# Reading an antibody's interface with a MIP18-like protein

The target is a MIP18 family-like domain-containing protein from Betaproteobacteria: MTKEAAAASDRSALDEEQVRDVLRQVIDPEVGRDIVSLGLVYRVEVAPGSLVIEMTMTSPACPMGDMIVDDVHAALARVLPDTIGPDIRLVWEPPWNPSMMDEATKQHFGWTPE

The starting binder is an antibody Fv: VH: QVQLVQSGAEVKKPGASVKVSCKASGYTFTSQHINWMRQAPGQGLEWMGWISPVSGYTTYADKFQGRVTFTLDTSISTAYMELSRLRSDDTAVYYCARLPGPDSFVTALAIWGQGTLVTVSS VL: DVVMTQSPLSLPVTLGQPASISCRSSQSLLEILGSIFLHWYLQKPGQSPQLLIYEVSKRLSGVPDRFSGSGSGTDFTLKISRVEAEDVGVYYCMQRQDGLSTFGQGTKLEIK

Structure prediction before any mutation:
């Protein structure tokens, strides 16, 4: 087994849901709920030697975007080897909407679909 | 038994600095932001800012910008607030506080430390 | 910056009578997902503040139902339907938005 194959094997032990669980540490300070529960994490791609995360904010005008991105990097750094730099992409399409929240979060805000 | 336990009272002279500690227990330290407040004798509560225990990202109230620094030591689950160039009107009880636990949606400060009296006098 | 103004600043009340505390913001508070992040705290003598009401009207678990909160826009109210001796202390409203928080000046409730 080469060093690249061994590193890829260790990295491939993290799956998409384990990455999402790490991201649950990241709290949106405006609403006090984690970014996964808010539906802000659109895509997690785990591949040998790479990790891509596409995420958004509740609004493009959100002033806390830099803090949230810093927290995402810090949370992932605790579980990823130093050789893997996750690719964190802020995306605005599709625009976030409340239907993307998990059920507990929707219930907390009293949000119902129309 | 989520707790925030603060360091003891301090007496300082004008121009000095003070560093107050806030040790967290009973929860995962990185799961909640730490806010700092103060209360001068006979006065109201004043919000000073917060720090993310995940990244160390800080936000300071304008009044304290340039004089206050929040830091962390995650190895001992402790947050710190340092206030420099102390004046007599910095005499106050200083509080740390966090949001409710991870299953809470509330941004309100629900768990407070016991407070730390800092007296600034000649 | 959002300034929170409480009235009255001093509130002497007879035991068993109702009390009402007003909190006014310098600008209309933001409504996020149908919620306004305005909260009420009680600081009893010699104690740290404790949360009573969050998001305008939601009582924290363990807070008696004689406490109620209401309001929208710039005007918010905390009511105590029947004041009891353990209600003595200073009441604060606090708002949080755009990563910043501000407290009102406090209302000292005391038994006359």
């Amino acid at each position: 087994m080469t060093k690249e194959a061994a590193a890829a094997s260790d990295r491939s032990a993290l799956d998409e849901e384990q990455v999402r669980d790490v991201l649950r540490q990241v709290i949106d300070p405006e609403v006090g709920r984690d970014i996964v529960s808010l539906g802000l994490v659109y895509r997690v791609e785990v591949a040998p030697g790479s990790l891509v995360i596409e995420m958004t904010m509740t609004s493009p005008a959100c002033p806390m975007g830099d803090m949230i991105v810093d927290d995402v990097h810090a949370a992932l750094a605790r579980v990823l080897p130093d050789t893997i730099g996750p690719d964190i992409r802020l995306v605005w399409e599709p625009p976030w909407n409340p239907s993307m929240m998990d059920e507990a979060t929707k219930q907390h805000f009293g949000w119902t679909p129309e | 038994q989520v707790q925030l336990v603060q360091s003891g009272a301090e007496v300082k002279k004008p121009g000095a600095s003070v560093k107050v500690s806030c040790k967290a227990s009973g929860y995962t330290f990185t799961s909640q932001h730490i806010n700092w407040m103060r209360q001068a004798p006979g006065q109201g509560l004043e919000w000073m800012g917060w720090i993310s225990p995940v990244s160390g990202y800080t936000t300071y109230a304008d009044k304290f910008q340039g004089r206050v620094t929040f830091t962390l030591d995650t190895s001992i689950s402790t947050a710190y607030m340092e206030l420099s160039r102390l004046r007599s009107d910095d005499t106050a009880v200083y509080y740390c506080a966090r949001l409710p636990g991870p299953d809470s949606f509330v941004t309100a400060l629900a768990i407070w430390g016991q407070g730390t009296l800092v007296t600034v006098s000649s | 910056d959002v300034v929170m103004t409480q009235s009255p600043l001093s509130l002497p009340v007879t035991l068993g009578q109702p009390a009402s505390i007003s909190c006014r913001s310098s600008q209309s508070l933001l409504e996020i997902l149908g919620s306004i992040f305005l909260h009420w705290y009680l600081q009893k003598p010699g104690q740290s503040p404790q949360l009573l009401i969050y998001e305008v009207s939601k009582r924290l678990s363990g807070v008696p139902d004689r406490f109620s909160g209401s309001g929208s826009g710039t005007d918010f109210t905390l009511k105590i339907s029947r004041v009891e001796a353990e209600d003595v202390g200073v009441y604060y409203c606090m708002q949080r938005q755009d990563g910043l928080s501000t407290f009102g000046q406090g209302t000292k409730l005391e038994i006359k």

The site includes an acidic target helix carrying D66, D70 and D71, a loop running through P29, E30 and R33, and a patch around W96, H108 and F109. The heavy chain covers the acidic helix, and both chains reach the loop and the patch.

All structures and binding effects here are computed, so experiments might tell a different story. Residues are numbered sequentially along each chain. Each design is built on and compared with the baseline, meaning the best design so far.

## The CDR3 loops

Light-chain D98 rests against target P63 and hydrogen-bonds through its backbone to target E30. Is the D98→Q design a poorer binder than the start? No, it is predicted to be a better one, and it becomes the baseline. Glutamine keeps both contacts, and the gain probably comes from removing a negative charge beside E30.

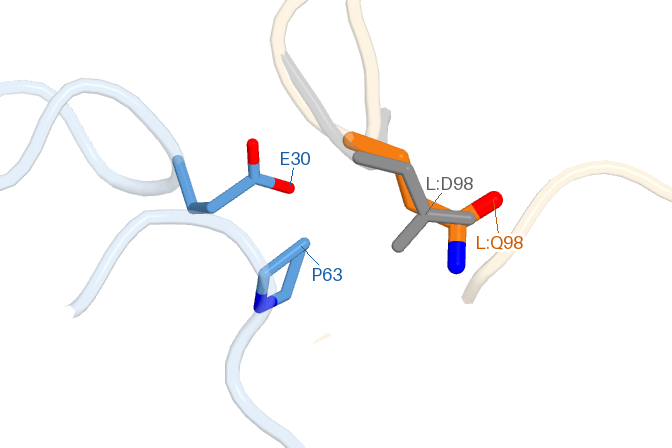
Light-chain D98→Q, with the old side chain in gray, the new one in orange, and target E30 and P63 in blue. In every panel, a dashed line is a polar contact in that particular model; the discussion ignores those that don't recur across predictions.

Heavy-chain S104 just grazes target G32. Does S104→R cost us any binding? Yes, the predicted loss is large. The design has no reliable modelled placement, but a long, positive side chain may be unwelcome near target R33.

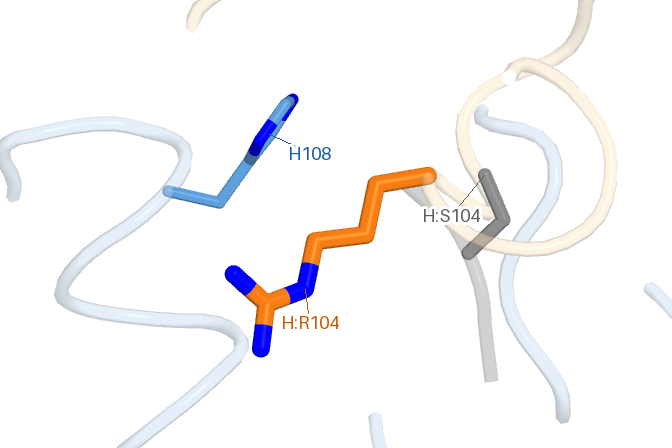
Heavy-chain S104→R, overlaid on the earlier design's pose, with target H108.

## The heavy chain at the acidic helix

Heavy-chain S31 brushes target Q25 and I27, while heavy-chain V54 lies against target D71 and A75, its backbone bonded to R78. With S31→N and V54→W, is binding increased, decreased or unchanged? About unchanged in the prediction, so the baseline stays. Tryptophan reaches target Q25 and A74 but trades the R78 hydrogen bond for one to Q25's backbone. A wider footprint need not make a better design.

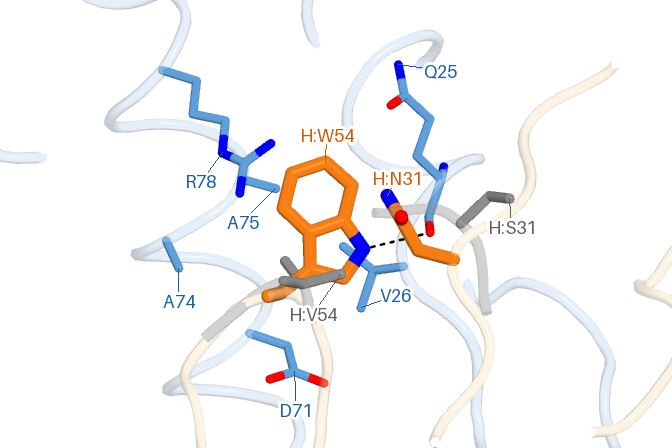
Heavy-chain V54→W and S31→N, with target Q25, V26, D71, A74, A75 and R78.

Heavy-chain S52 hydrogen-bonds to target D71, and heavy-chain L99 has no consistent contact. Would S52→N with L99→Q hurt binding? Yes, the pair is predicted to hurt badly, leaving no trustworthy pose. Asparagine may not fit serine's bonding geometry, or losing leucine may unsettle CDR-H3.

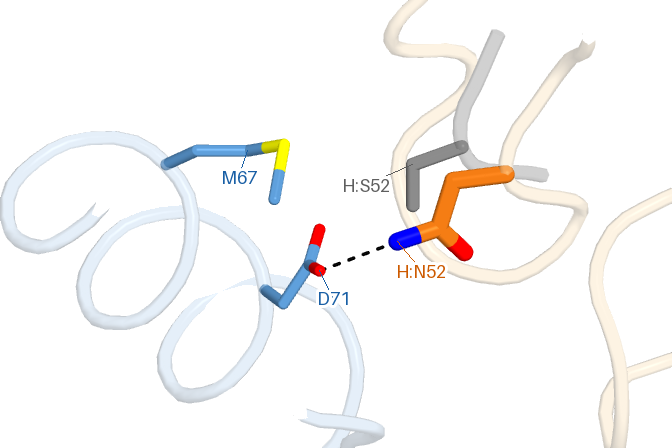
Heavy-chain S52→N, with target M67 and D71.

Heavy-chain S55 nestles against target D70 and D71, bonding to D71 through both backbone and side chain. Does S55→R, paired with L99→D at that same non-contacting heavy-chain position, make a stronger binder or a weaker one? A much weaker one, as modelled. Arginine makes no lasting contact despite the acids nearby, and aspartate only skims target P29. Losing serine's hydrogen bonds is a plausible cause, though either change could contribute.

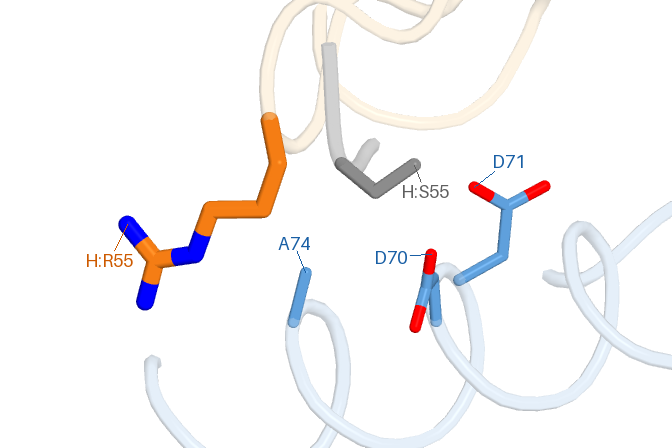
Heavy-chain S55→R, with target D70, D71 and A74.

## Around target E30 and H108

Light-chain K58 lightly touches target H108, and the backbone of light-chain G99 bonds to target E30. Is the design with K58→N and G99→A a poorer binder than the baseline? Yes, it is predicted to be far poorer. Its placement is uncertain, but CDR-L3 may depend on glycine's small size or backbone freedom.

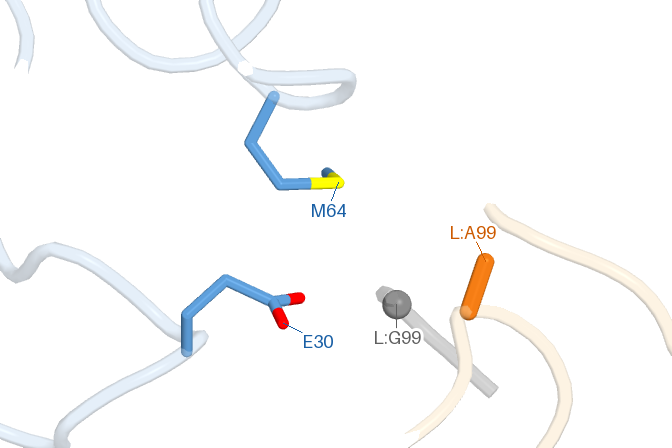
Light-chain G99→A, overlaid on the earlier design's pose, with target E30 and M64.

Light-chain E55 also grazes target H108. Does E55→N cost any binding when light-chain G99→H replaces the glycine bonded to target E30? Yes, predicted binding falls. Asparagine still grazes H108, while histidine leans on target P63 and M64 and loses the E30 bond, which makes it the likelier cause.

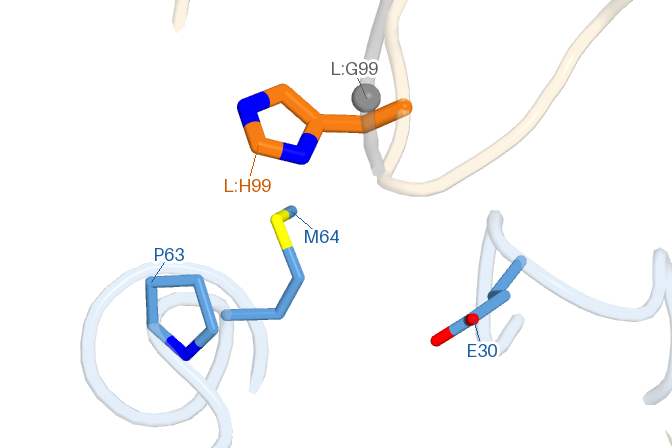
Light-chain G99→H, with target E30, P63 and M64.

Heavy-chain F105 contacts target R33, T105 and H108, while light-chain Q98 meets target E30 and P63. Do F105→L and Q98→G raise binding, lower it or leave it alone? Computed binding hardly moves, and neither is kept. Leucine retains only H108, glycine retains the backbone bond to E30, and light-chain I32 gains contact with E30. Neither original side chain seems indispensable.

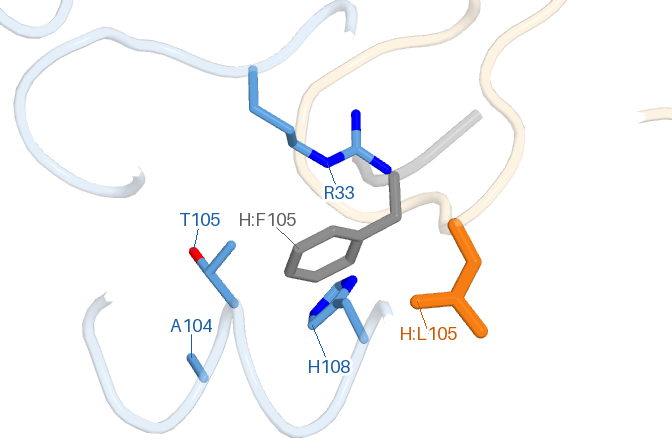
Heavy-chain F105→L, with target R33, A104, T105 and H108.

## The CDR2 loops

Back at the acidic helix, heavy-chain S55 holds target D71 by hydrogen bonds. Would S55→D hurt how the antibody sticks? Yes, it is predicted to hurt severely. No dependable pose emerges, and the likely reason is repulsion between the new carboxylate and target D70 and D71.

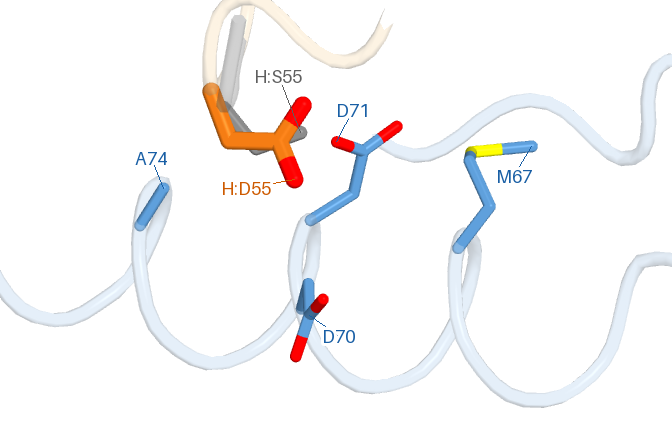
Heavy-chain S55→D, with target M67, D70, D71 and A74.

Light-chain E55 sits at the fringe of target H108. Which better describes E55→Q alone, stronger or weaker? Neither: predicted binding is equivalent, and the baseline stands. Glutamine only brushes target H108 and F109, suggesting that the charge here matters little.

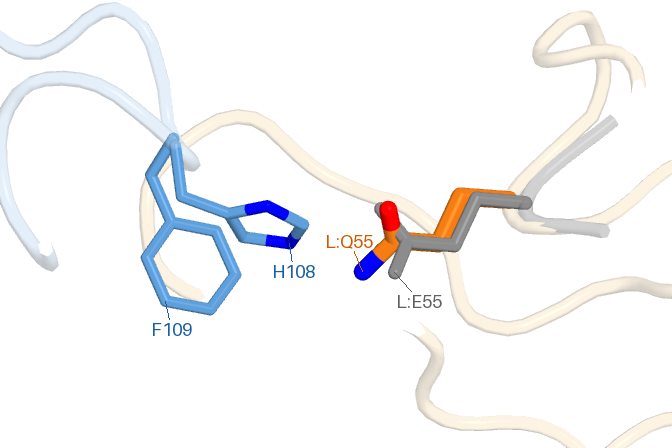
Light-chain E55→Q, with target H108 and F109.

Heavy-chain P53 and light-chain K58 make glancing contact with target R78 and H108, respectively. Is the design with P53→Y and K58→H a poorer binder? No, it is modelled as about equal, and it is not carried forward. Tyrosine stays marginal and histidine has no stable contact. New hydrogen bonds appear elsewhere, including one from light-chain R96 to the backbone of target P29, without evident benefit.

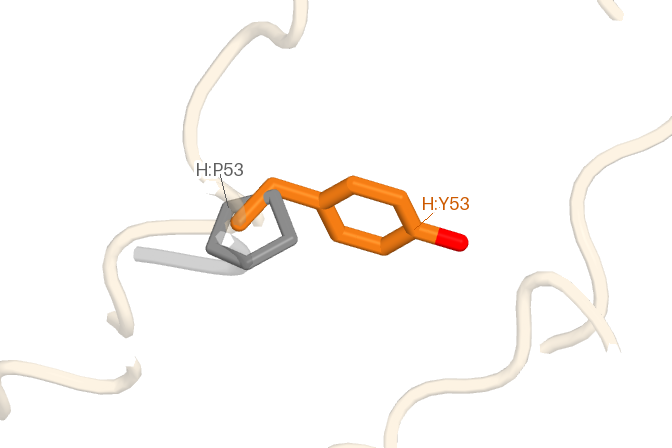
Heavy-chain P53→Y, with no target residue close enough to be drawn.

## Between the target's loop and acidic helix

Heavy-chain H33 presses on target P29 and M67, and heavy-chain S104 skims target G32. Do H33→N and S104→D cost us anything? No, predicted binding improves, and both enter the baseline. Asparagine touches the same partners more lightly, while aspartate just reaches target R33. Heavy-chain Q32 gains a hydrogen bond to target G32's backbone, and others form at target H108. Attraction to R33 would fit arginine's poor showing at heavy-chain 104, but neither change is tested alone.

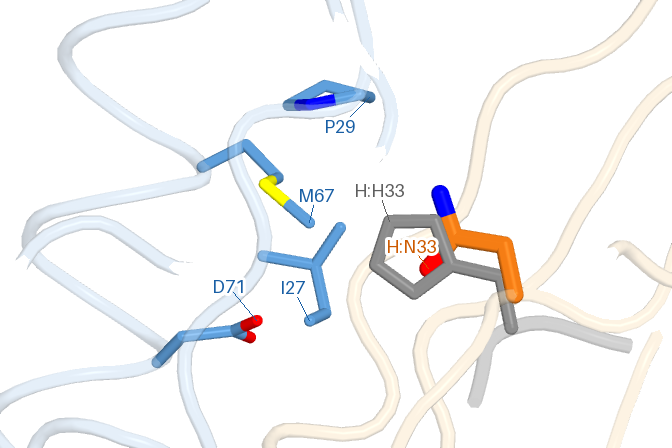
Heavy-chain H33→N, with target I27, P29, M67 and D71.

Heavy-chain V54 meets target D71, A75 and R78, and light-chain Q98 meets target E30 and P63. With V54→I and Q98→K, is binding increased, decreased or unchanged? Decreased, according to the prediction. Both positions keep their contacts, and isoleucine adds target Q25 and A74, so local packing does not explain the drop. The loss of heavy-chain Q32's bond to target G32 may play a part.

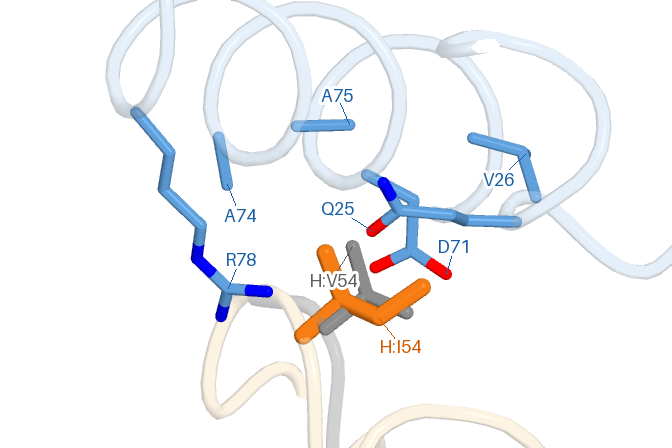
Heavy-chain V54→I, with target Q25, V26, D71, A74, A75 and R78.

## The light chain from target E30 to F109

Light-chain G99 offers target E30 a backbone hydrogen bond. Would G99→F alone hurt binding? Yes, the expected loss is large. In a shifted pose, phenylalanine contacts target G32, R33, H108 and F109, and its backbone bonds to target V31 instead of E30. Light-chain R96 loses its bond to target P29, and light-chain Q98 leaves target P63. Together with the alanine and histidine designs, this suggests that a side chain here disturbs how the loop sits.

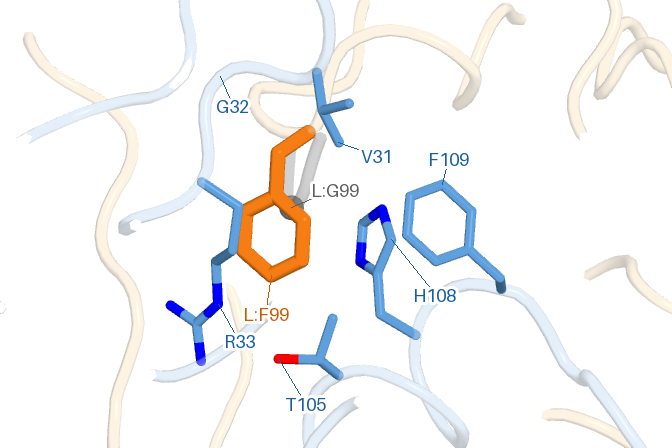
Light-chain G99→F, with the old binder overlaid on the new pose beside target V31, G32, R33, T105, H108 and F109.

Light-chain L33 sits among target V31, W96, M101 and F109, and light-chain S35 also touches F109. Do L33→I and S35→V make a stronger binder or a weaker one? A stronger one, as modelled, and this becomes the baseline. Isoleucine keeps all those partners but V31, and valine lies against F109. Heavy-chain T107 also reaches F109 and heavy-chain D104's backbone bonds to target R33, though light-chain E55 loses a bond to target H108. The branched, nonpolar pair probably suits this greasy patch, but their contributions cannot be separated.

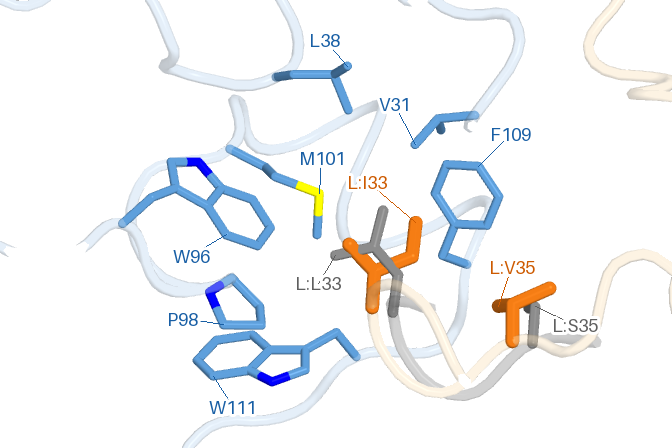
Light-chain L33→I and S35→V, with target residues including V31, W96, M101 and F109.

Light-chain L30 grazes target E30, while light-chain F37 rests on target V31 and F109. Is the design with L30→V and F37→W a poorer binder than the baseline? Yes, it is predicted to be poorer, so neither change stays. Valine loses steady touch with the target, while tryptophan keeps both partners and adds E30. The larger ring may crowd the target's loop, or the shorter valine may support CDR-L1 less well.

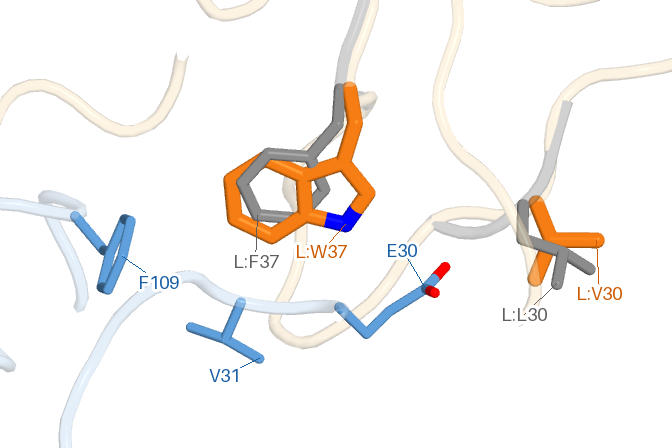
Light-chain F37→W and L30→V, with target E30, V31 and F109.

## The whole interface

The best design combines heavy-chain H33→N and S104→D with light-chain L33→I, S35→V and D98→Q. It is predicted to bind far better than the start, with a confidently modelled interface.

Its sequence is: VH: QVQLVQSGAEVKKPGASVKVSCKASGYTFTSQNINWMRQAPGQGLEWMGWISPVSGYTTYADKFQGRVTFTLDTSISTAYMELSRLRSDDTAVYYCARLPGPDDFVTALAIWGQGTLVTVSS VL: DVVMTQSPLSLPVTLGQPASISCRSSQSLLEIIGVIFLHWYLQKPGQSPQLLIYEVSKRLSGVPDRFSGSGSGTDFTLKISRVEAEDVGVYYCMQRQQGLSTFGQGTKLEIK

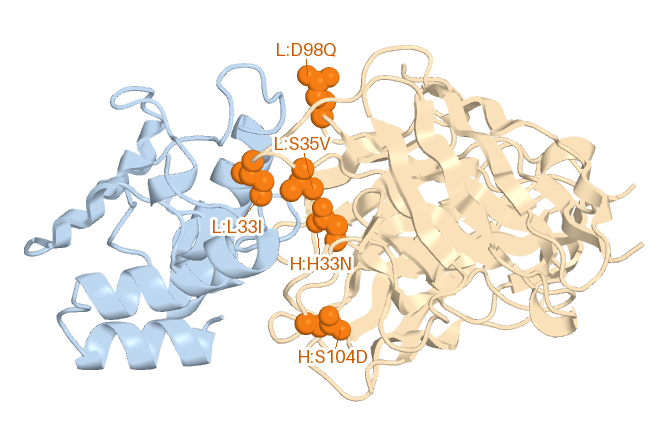
The final complex, with the target in pale blue, the binder in pale orange, and side chains that differ from the start as orange spheres.

So what does this target want? At its acidic helix, the predictions favor small, neutral hydrogen-bond donors: heavy-chain S52 and S55 hold target D71, with heavy-chain W50, V54 and Y57 packed around them. At target W96, M101 and F109, they favor nonpolar side chains, supplied by light-chain I33, V35 and F37.

Along the target's loop, the predictions favor backbone hydrogen bonds and compatible charges. Heavy-chain Q32 and light-chain R96 bond to the target's backbone, and neutral light-chain Q98 sits beside target E30, followed by glycine at light-chain 99. Acidic heavy-chain D104 lies near target R33, a choice supported only in combination with heavy-chain N33.

The predictions argue against an acid at heavy-chain 55 or light-chain 98, arginine at heavy-chain 104, and replacing light-chain G99. They also give little reason to add bulk simply to reach more of the target, since none of the designs that introduce a larger aromatic side chain improves on its baseline.